User: A proline sits in an acidic loop of my target, an archease domain-containing protein, and a nanobody is modelled against that loop.

Target: MTKFEFLENIAWADLAFQARGASLEELFLSSAQALTSAMVNSGTVEEEKKVEIKLEGENPTELLYDFLSEIVSIKDAEGILFSKFKVKVGQNQKYHLSVLAWGAEINPDTQELRDDVKAVTRHKFEIEKEKEGYLATVVLDI

Starting nanobody: DVQLVESGGGLVQPGGSLRLSCAASESISNFLLMAWYRQGPGEQRELVAVILSRGRTYYADSVKGRFTISRDNAKNMVYLLMSNLRPEDTAVYYCNRSRLGPWGQGTQVTVSS

In silico complex, binder last:
Amino acid sequence: MTKFEFLENIAWADLAFQARGASLEELFLSSAQALTSAMVNSGTVEEEKKVEIKLEGENPTELLYDFLSEIVSIKDAEGILFSKFKVKVGQNQKYHLSVLAWGAEINPDTQELRDDVKAVTRHKFEIEKEKEGYLATVVLDI
Amino acid sequence: DVQLVESGGGLVQPGGSLRLSCAASESISNFLLMAWYRQGPGEQRELVAVILSRGRTYYADSVKGRFTISRDNAKNMVYLLMSNLRPEDTAVYYCNRSRLGPWGQGTQVTVSS
Repeated sequence: MTKFEFLENIAWADLAFQARGASLEELFLSSAQALTSAMVNSGTVEEEKKVEIKLEGENPTELLYDFLSEIVSIKDAEGILFSKFKVKVGQNQKYHLSVLAWGAEINPDTQELRDDVKAVTRHKFEIEKEKEGYLATVVLDI
Repeated sequence: DVQLVESGGGLVQPGGSLRLSCAASESISNFLLMAWYRQGPGEQRELVAVILSRGRTYYADSVKGRFTISRDNAKNMVYLLMSNLRPEDTAVYYCNRSRLGPWGQGTQVTVSS
């Protein structure tokens, strides 16, 4: 089961979250959902556009960082916010990520908009193995 | 919650100009966007102009080329510079971060001929 939570009362960060997943795929999904939630109520974003994201990385931490950064980059370049993700993570020498993401152009008439995420930071960015899955900690620049 | 106070409206002749201001009760620098809406007599509130946090702007076709949205993060203000005003621009103007948020009182713009 995927889930996330924002960290409260953090003096050293504008906004931070922790996301969990039983697998890397679920962890990446939970992390993308958290990033989306920082910017918009995802329930108010229609599935009007589909975007494919493919990335490679040496390890899951680098791959997650690049994935979340790509979401921010697409928002900045194309003005799209996402509400749904399908995530596949595989390994063949390197880690491979394939994501289908659905969303819509930013629209203050129909969407409940929140803060702008300017960047995913490397500050305290980590994935920890837990007894029953993975935990990601992510600090956002807003 | 963010309180928004609009000002700068008034009576103006066709072809005239006005600058509307929007003061927010807290920092808007982190908001994904700010926007101006307007509501004419007997009409629903409509989106007029948008400015994203990174500065990209969008305008309704009816005002494109005549209106300019801007923001001053240091002063916690959003502006709408309106030029070449027409009678159909007559409305109460509101600023907000989305249609779903709470609304201020707005500022009346009347273009009379």

Expert: All structures and changes in binding here are computed, not measured. Numbering runs sequentially along each chain, without an antibody scheme. The proline is the target's Pro108, in a loop that also carries Asp109, Asp115 and Asp116. Each candidate mutates the working design, the best nanobody so far.

User: Does Phe31→Arg, in CDR1, make it bind more tightly?

Expert: No, predicted binding is weaker. Phe31 only grazes the target's Arg114, Asp115 and Asp116. Arginine might seem to suit those aspartates, but the candidate has no reliable pose to interpret.

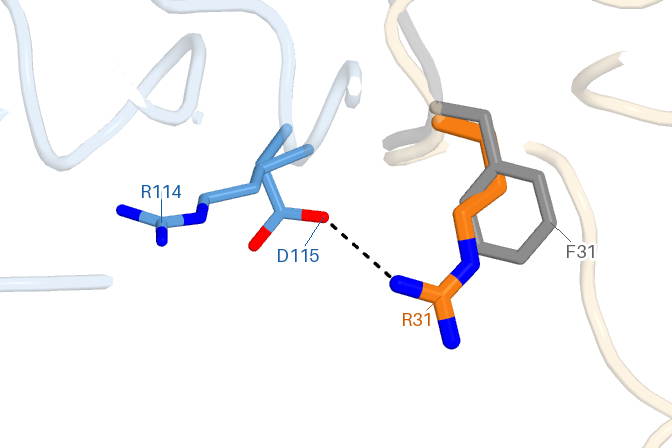
Phe31→Arg beside target Arg114 and Asp115, with the old side chain gray, the new orange and target residues blue. Only one of the repeated predictions is pictured each time, with dashes for its possible hydrogen bonds; the text goes by what most predictions agree on, which may be fewer bonds.

User: How do Leu32→Met, Leu33→Phe and Arg97→Tyr alter recognition?

Expert: Predicted recognition worsens. CDR1's Leu32 nestles against target Met39, Leu81 and Ile106, and Leu33 against Pro108 and Leu113. CDR3's Arg97 forms a salt bridge with target Asp115, which tyrosine cannot do. The new pose is uncertain, and no mutation can be singled out.

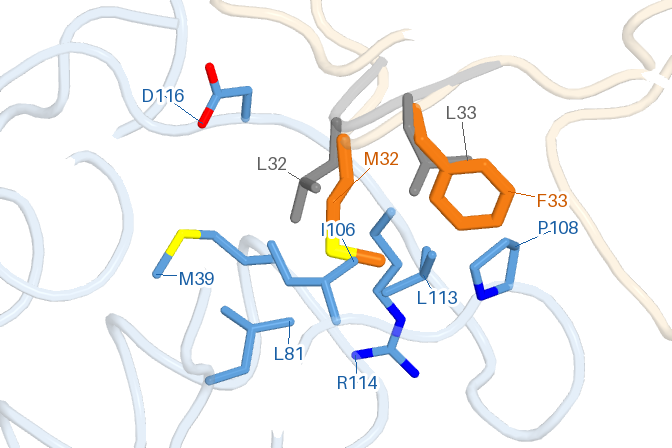
Leu32→Met and Leu33→Phe overlaid on the earlier pose, near target Met39, Pro108 and Leu113.

User: Would Leu32→Glu, Ser53→Lys and Ser98→Leu hold the target more firmly?

Expert: No, less firmly, the prediction says, with no dependable pose. Glutamate would bring charge into a greasy patch, and lysine replaces a small CDR2 side chain that hydrogen-bonds to target Asp116. Either may hurt; Ser98 has little contact to lose.

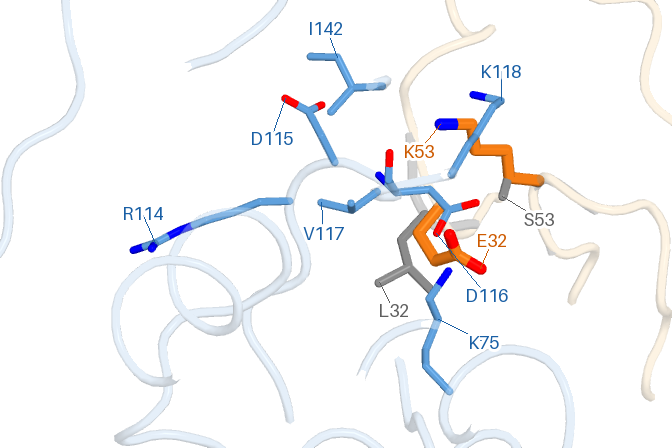
Leu32→Glu and Ser53→Lys overlaid on the earlier pose, near target Lys75 and Asp116.

User: Is binding tighter with Arg54→Met, Arg56→Gly and Arg97→Trp?

Expert: No, it is computed to be weaker. Arg56 has no stable contact, but Arg54 and Arg97 pair with target Asp76 and Asp115. Losing both charges is a plausible cause, though the pose is unresolved.

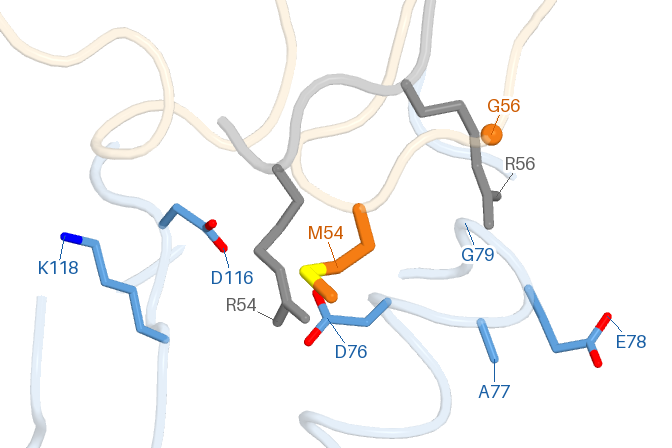
Arg54→Met and Arg56→Gly near target Asp76 and Glu78.

User: What do Leu32→Tyr and Leu100→Gln do to recognition?

Expert: It worsens in the model. Tyrosine may be too bulky for Leu32's hydrophobic patch, while Leu100, in CDR3, rests on target Glu112. Without a trustworthy pose, crowding remains a guess.

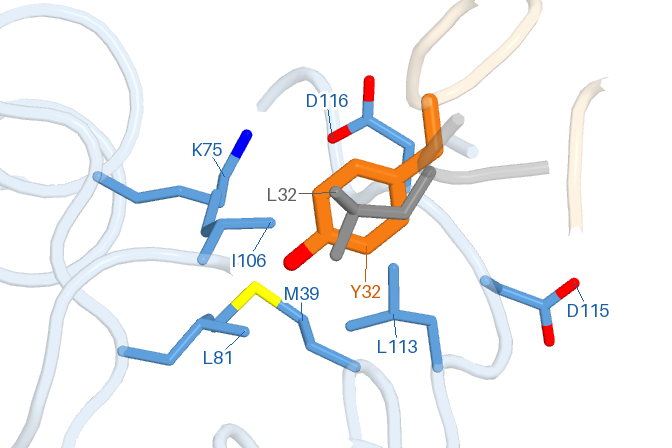
Leu32→Tyr among target Met39, Leu81 and Ile106.

User: Would Arg56→Lys give a firmer hold?

Expert: Yes, a far firmer one is predicted, and this becomes the working design. Neither side chain at this CDR2 position touches the target steadily. The nanobody's Leu32 trades target Ile106 for Leu113, but the contacts don't explain so large a gain.

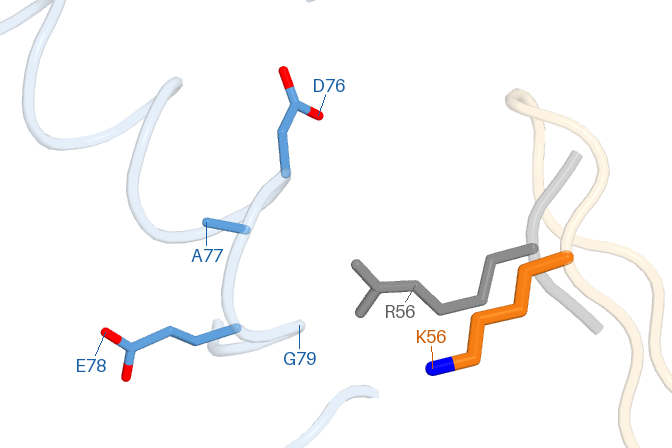
Arg56→Lys near target Asp76 and Glu78.

User: Do Ser98→Asn and Leu100→Asn tighten binding?

Expert: No, predicted binding is far weaker, with no convincing pose. Ser98 now lies against target Leu113, and Leu100 against Thr44, Gln111 and Glu112. Asparagine may be too big for the first position or too short for the second.

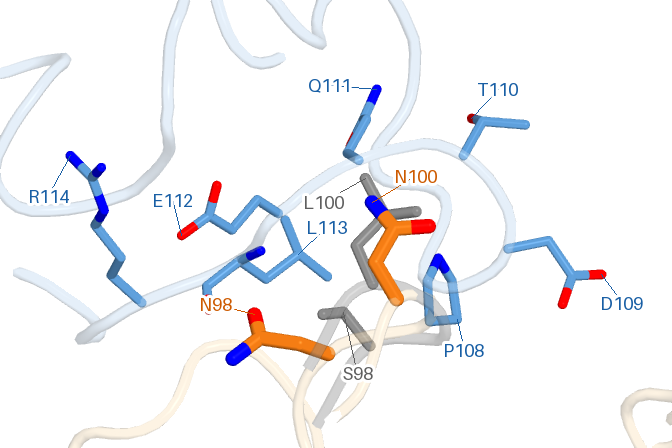
Ser98→Asn and Leu100→Asn overlaid on the earlier pose, along target Gln111, Glu112 and Leu113.

User: How does recognition change with Phe31→Met and Gly101→Ser?

Expert: It is predicted to improve, and both are carried forward. Met31 skims the target just as phenylalanine does, and Ser101 brushes target Leu113, where glycine has no steady contact. The nanobody's Ser98 gains a hydrogen bond to the target's Gln111 backbone, so the benefit may be indirect.

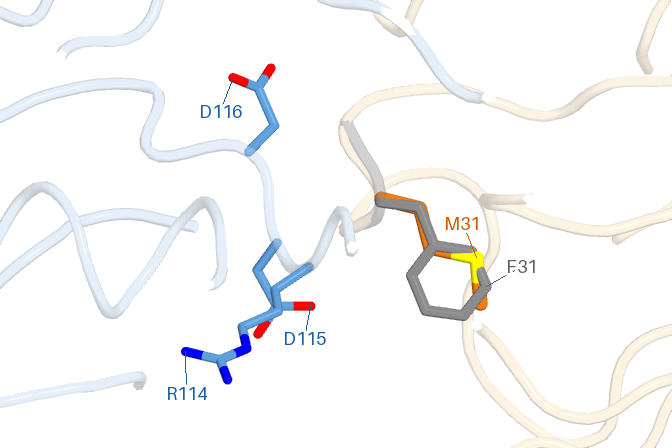
Phe31→Met beside target Arg114, Asp115 and Asp116.

User: Would the grip be firmer with Arg97→Leu and Arg99→Leu?

Expert: No, the modelled grip is far weaker. These CDR3 arginines form salt bridges with target Asp115 and Asp109, respectively. Two leucines probably suit this acidic loop poorly, although no clear pose emerges.

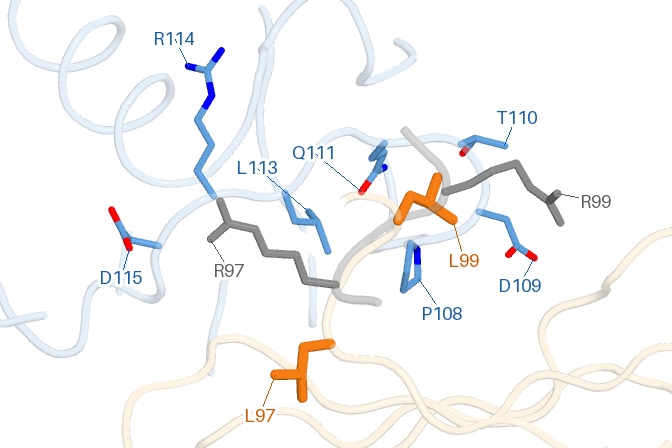
Arg97→Leu and Arg99→Leu near target Asp109 and Asp115.

User: Do Asn30→Pro, Val50→Ala and Arg99→Asn bind more tightly?

Expert: No, weaker binding is expected. Pro30, in CDR1, keeps the backbone hydrogen bond to target Asp116, while Ala50, in CDR2, gives up a faint touch on Pro108. Asn99 swaps the salt bridge with target Asp109 for a hydrogen bond to its backbone. The nanobody's Ser29 also loses its bond to target Lys118, and Leu32 leaves Met39 for Ile106. The cost can't be assigned to one mutation.

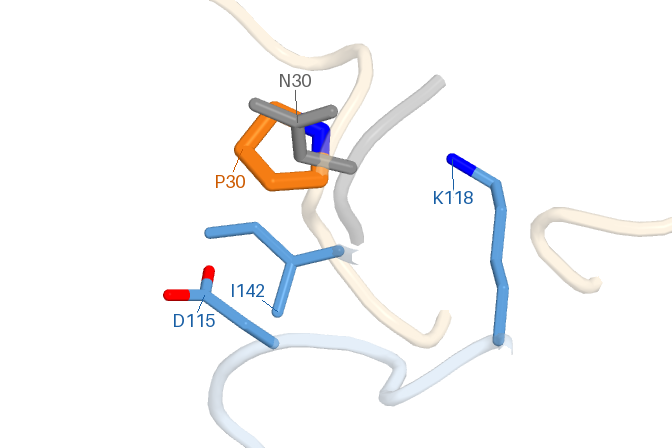
Asn30→Pro near target Asp115, Lys118 and Ile142.

User: How do Leu32→Met and Ser53→Thr affect recognition?

Expert: Predicted recognition is much worse. Met32 still reaches the hydrophobic patch but lacks leucine's backbone hydrogen bond to target Arg114. Thr53 keeps the bond to target Asp116 without the close packing. Bonds to target Lys118 and Gln111 vanish too, suggesting that even conservative swaps can unsettle this fit.

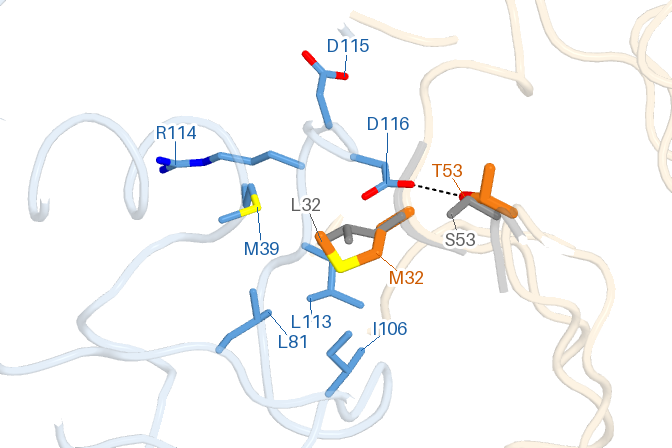
Leu32→Met and Ser53→Thr near target Met39, Arg114 and Asp116.

User: Would Met31→Phe, Arg97→Lys and Leu100→Val hold on more firmly?

Expert: No, far less firmly by prediction, and the pose is undetermined. Phe31 restores a marginal contact residue. Lysine keeps the charge but may not reach target Asp115 as arginine does, and valine offers less surface to Thr44, Gln111 and Glu112.

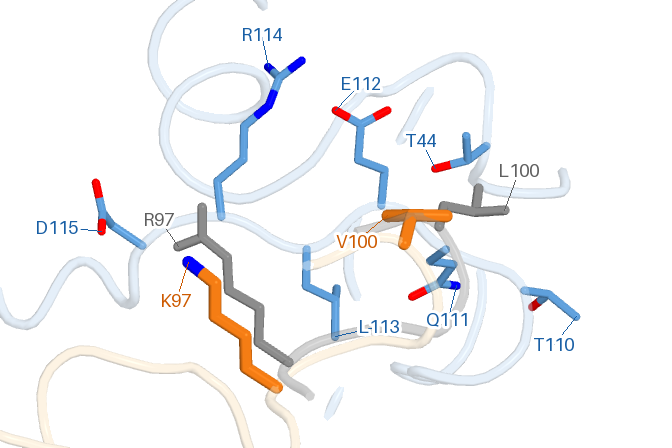
Arg97→Lys and Leu100→Val near target Thr44, Glu112 and Asp115.

User: Is binding tighter with Leu32→Phe, Ser98→Asp and Ser101→Thr?

Expert: No, computed binding is far weaker, and the nanobody shifts. Phe32 packs widely but loses the backbone bond to target Arg114. Asp98, perhaps repelled by the acidic loop, loses serine's packing and its bond to target Gln111, while Thr101 drifts from Leu113. New packing appears elsewhere, but hydrogen bonds to target Pro108, Asp116 and Lys118 break.

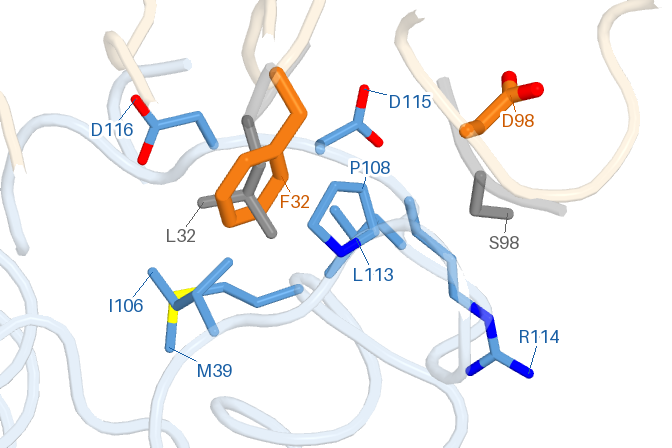
Leu32→Phe and Ser98→Asp near target Met39, Pro108 and Leu113.

User: What does Arg54→Ala do to recognition?

Expert: It worsens in the prediction. Alanine makes no steady contact, so the salt bridge to target Asp76 disappears. With only one mutation involved, this is good evidence that the charge pair helps.

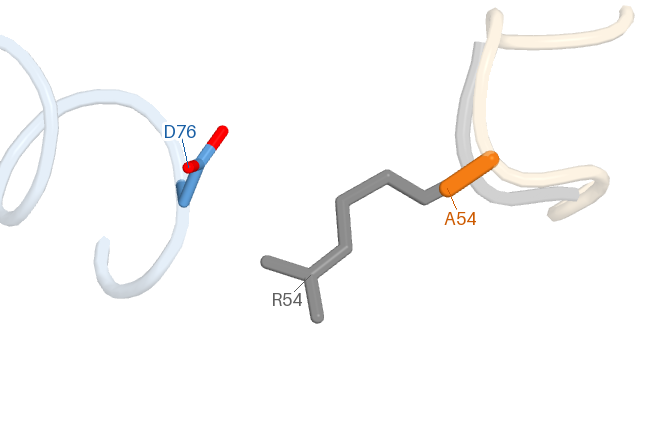
Arg54→Ala beside target Asp76.

User: Would Asn30→Arg, Arg99→Asn and Leu100→Gln strengthen the hold?

Expert: Yes, the predicted hold is firmer, and all three join the working design. Arg30 gives up packing on target Ile142 but adds a salt bridge to Asp115 and keeps the backbone bond to Asp116. Asn99 again trades its salt bridge for a bond to the target's Asp109 backbone. Gln100 packs less widely than leucine but hydrogen-bonds to the target's Leu113 backbone. Asn99 and Gln100 each appear in an earlier, weaker candidate, so the credit belongs to the combination.

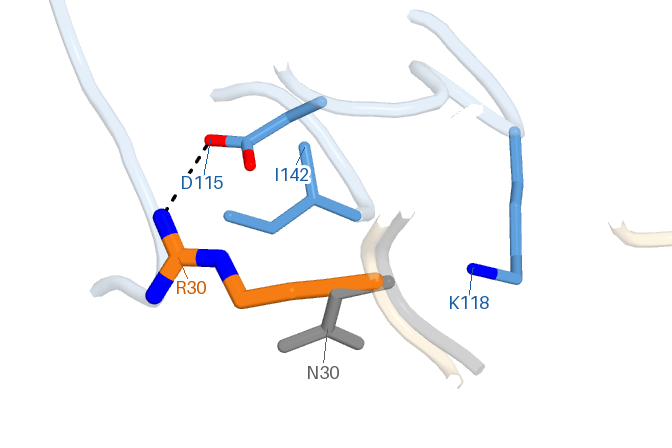
Asn30→Arg near target Asp115, Lys118 and Ile142.

User: Do Arg30→Ala, Arg97→Leu and Gln100→Asn tighten binding?

Expert: No, modelled binding is far weaker, with no credible pose. Arg97 now only grazes the target, but removing it along with Arg30 leaves neither arginine to pair with target Asp115. The shorter Asn100 may also miss the target's Leu113 backbone.

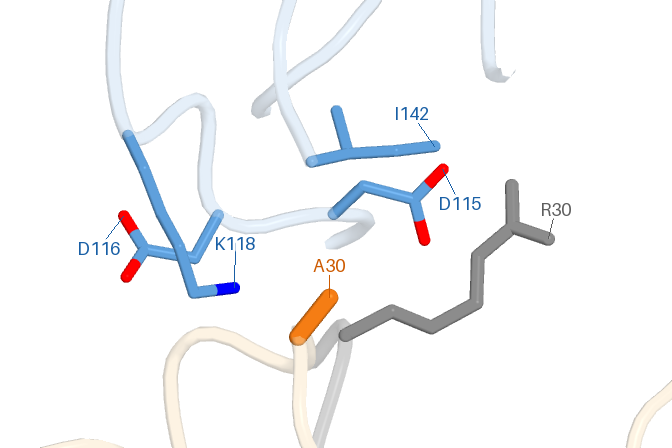
Arg30→Ala overlaid on the earlier pose, near target Asp115 and Asp116.

User: How do Leu32→Ile, Leu33→Glu and Asn99→Ser alter recognition?

Expert: Predicted recognition worsens sharply. Isoleucine changes the shape that meets target Met39, glutamate puts charge against Pro108 and Leu113, and serine may fall short of the Asp109 backbone. These are inferences, since the model finds no settled pose.

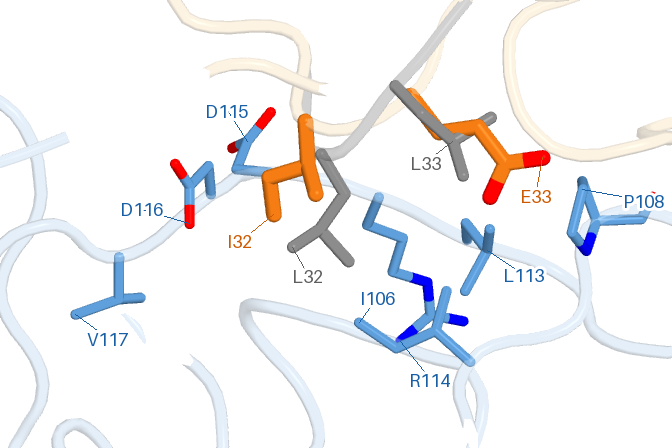
Leu32→Ile and Leu33→Glu overlaid on the earlier pose, near target Pro108 and Leu113.

User: Which design is best overall?

Expert: The one combining Asn30→Arg, Phe31→Met, Arg56→Lys, Arg99→Asn, Leu100→Gln and Gly101→Ser. Its interface is confidently modelled, and its predicted binding is far better than the starting nanobody's.

Final nanobody: DVQLVESGGGLVQPGGSLRLSCAASESISRMLLMAWYRQGPGEQRELVAVILSRGKTYYADSVKGRFTISRDNAKNMVYLLMSNLRPEDTAVYYCNRSNQSPWGQGTQVTVSS

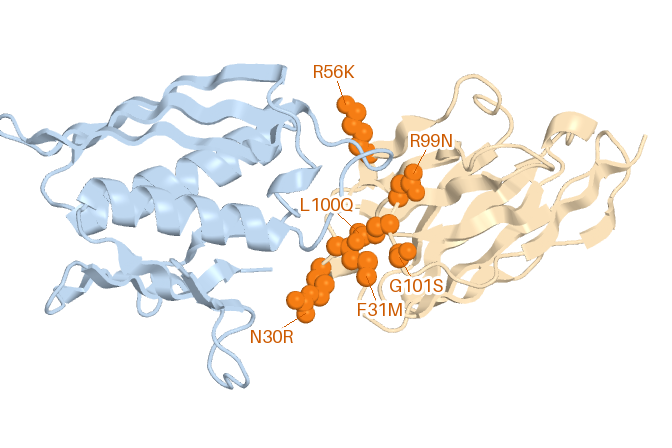
The whole final complex, with the target pale blue, the nanobody pale orange and side chains that differ from the start as orange spheres.

User: What does this target want from a binder?

Expert: The predictions favor hydrogen bonds along its loop, supported by hydrophobic packing and positive charge. On the nanobody, Leu32 covers target Met39 and Leu113, and Leu33 covers Pro108 and Leu113. Framework Tyr37 and CDR3's Ser98, Asn99 and Gln100 bond to the target's backbone, as do the main chains of residues 30 and 32. Small Ser53 meets target Asp116, while Arg30 and Arg54 pair with Asp115 and Asp76. Lys56 is favored for reasons the contacts leave open.

The predictions discourage removing Arg54 or putting arginine at 31. They also discourage replacing Leu32, Leu33, Ser53, Arg97 or Ser98, particularly with acids at 32, 33 or 98, though that evidence comes only from combined mutations.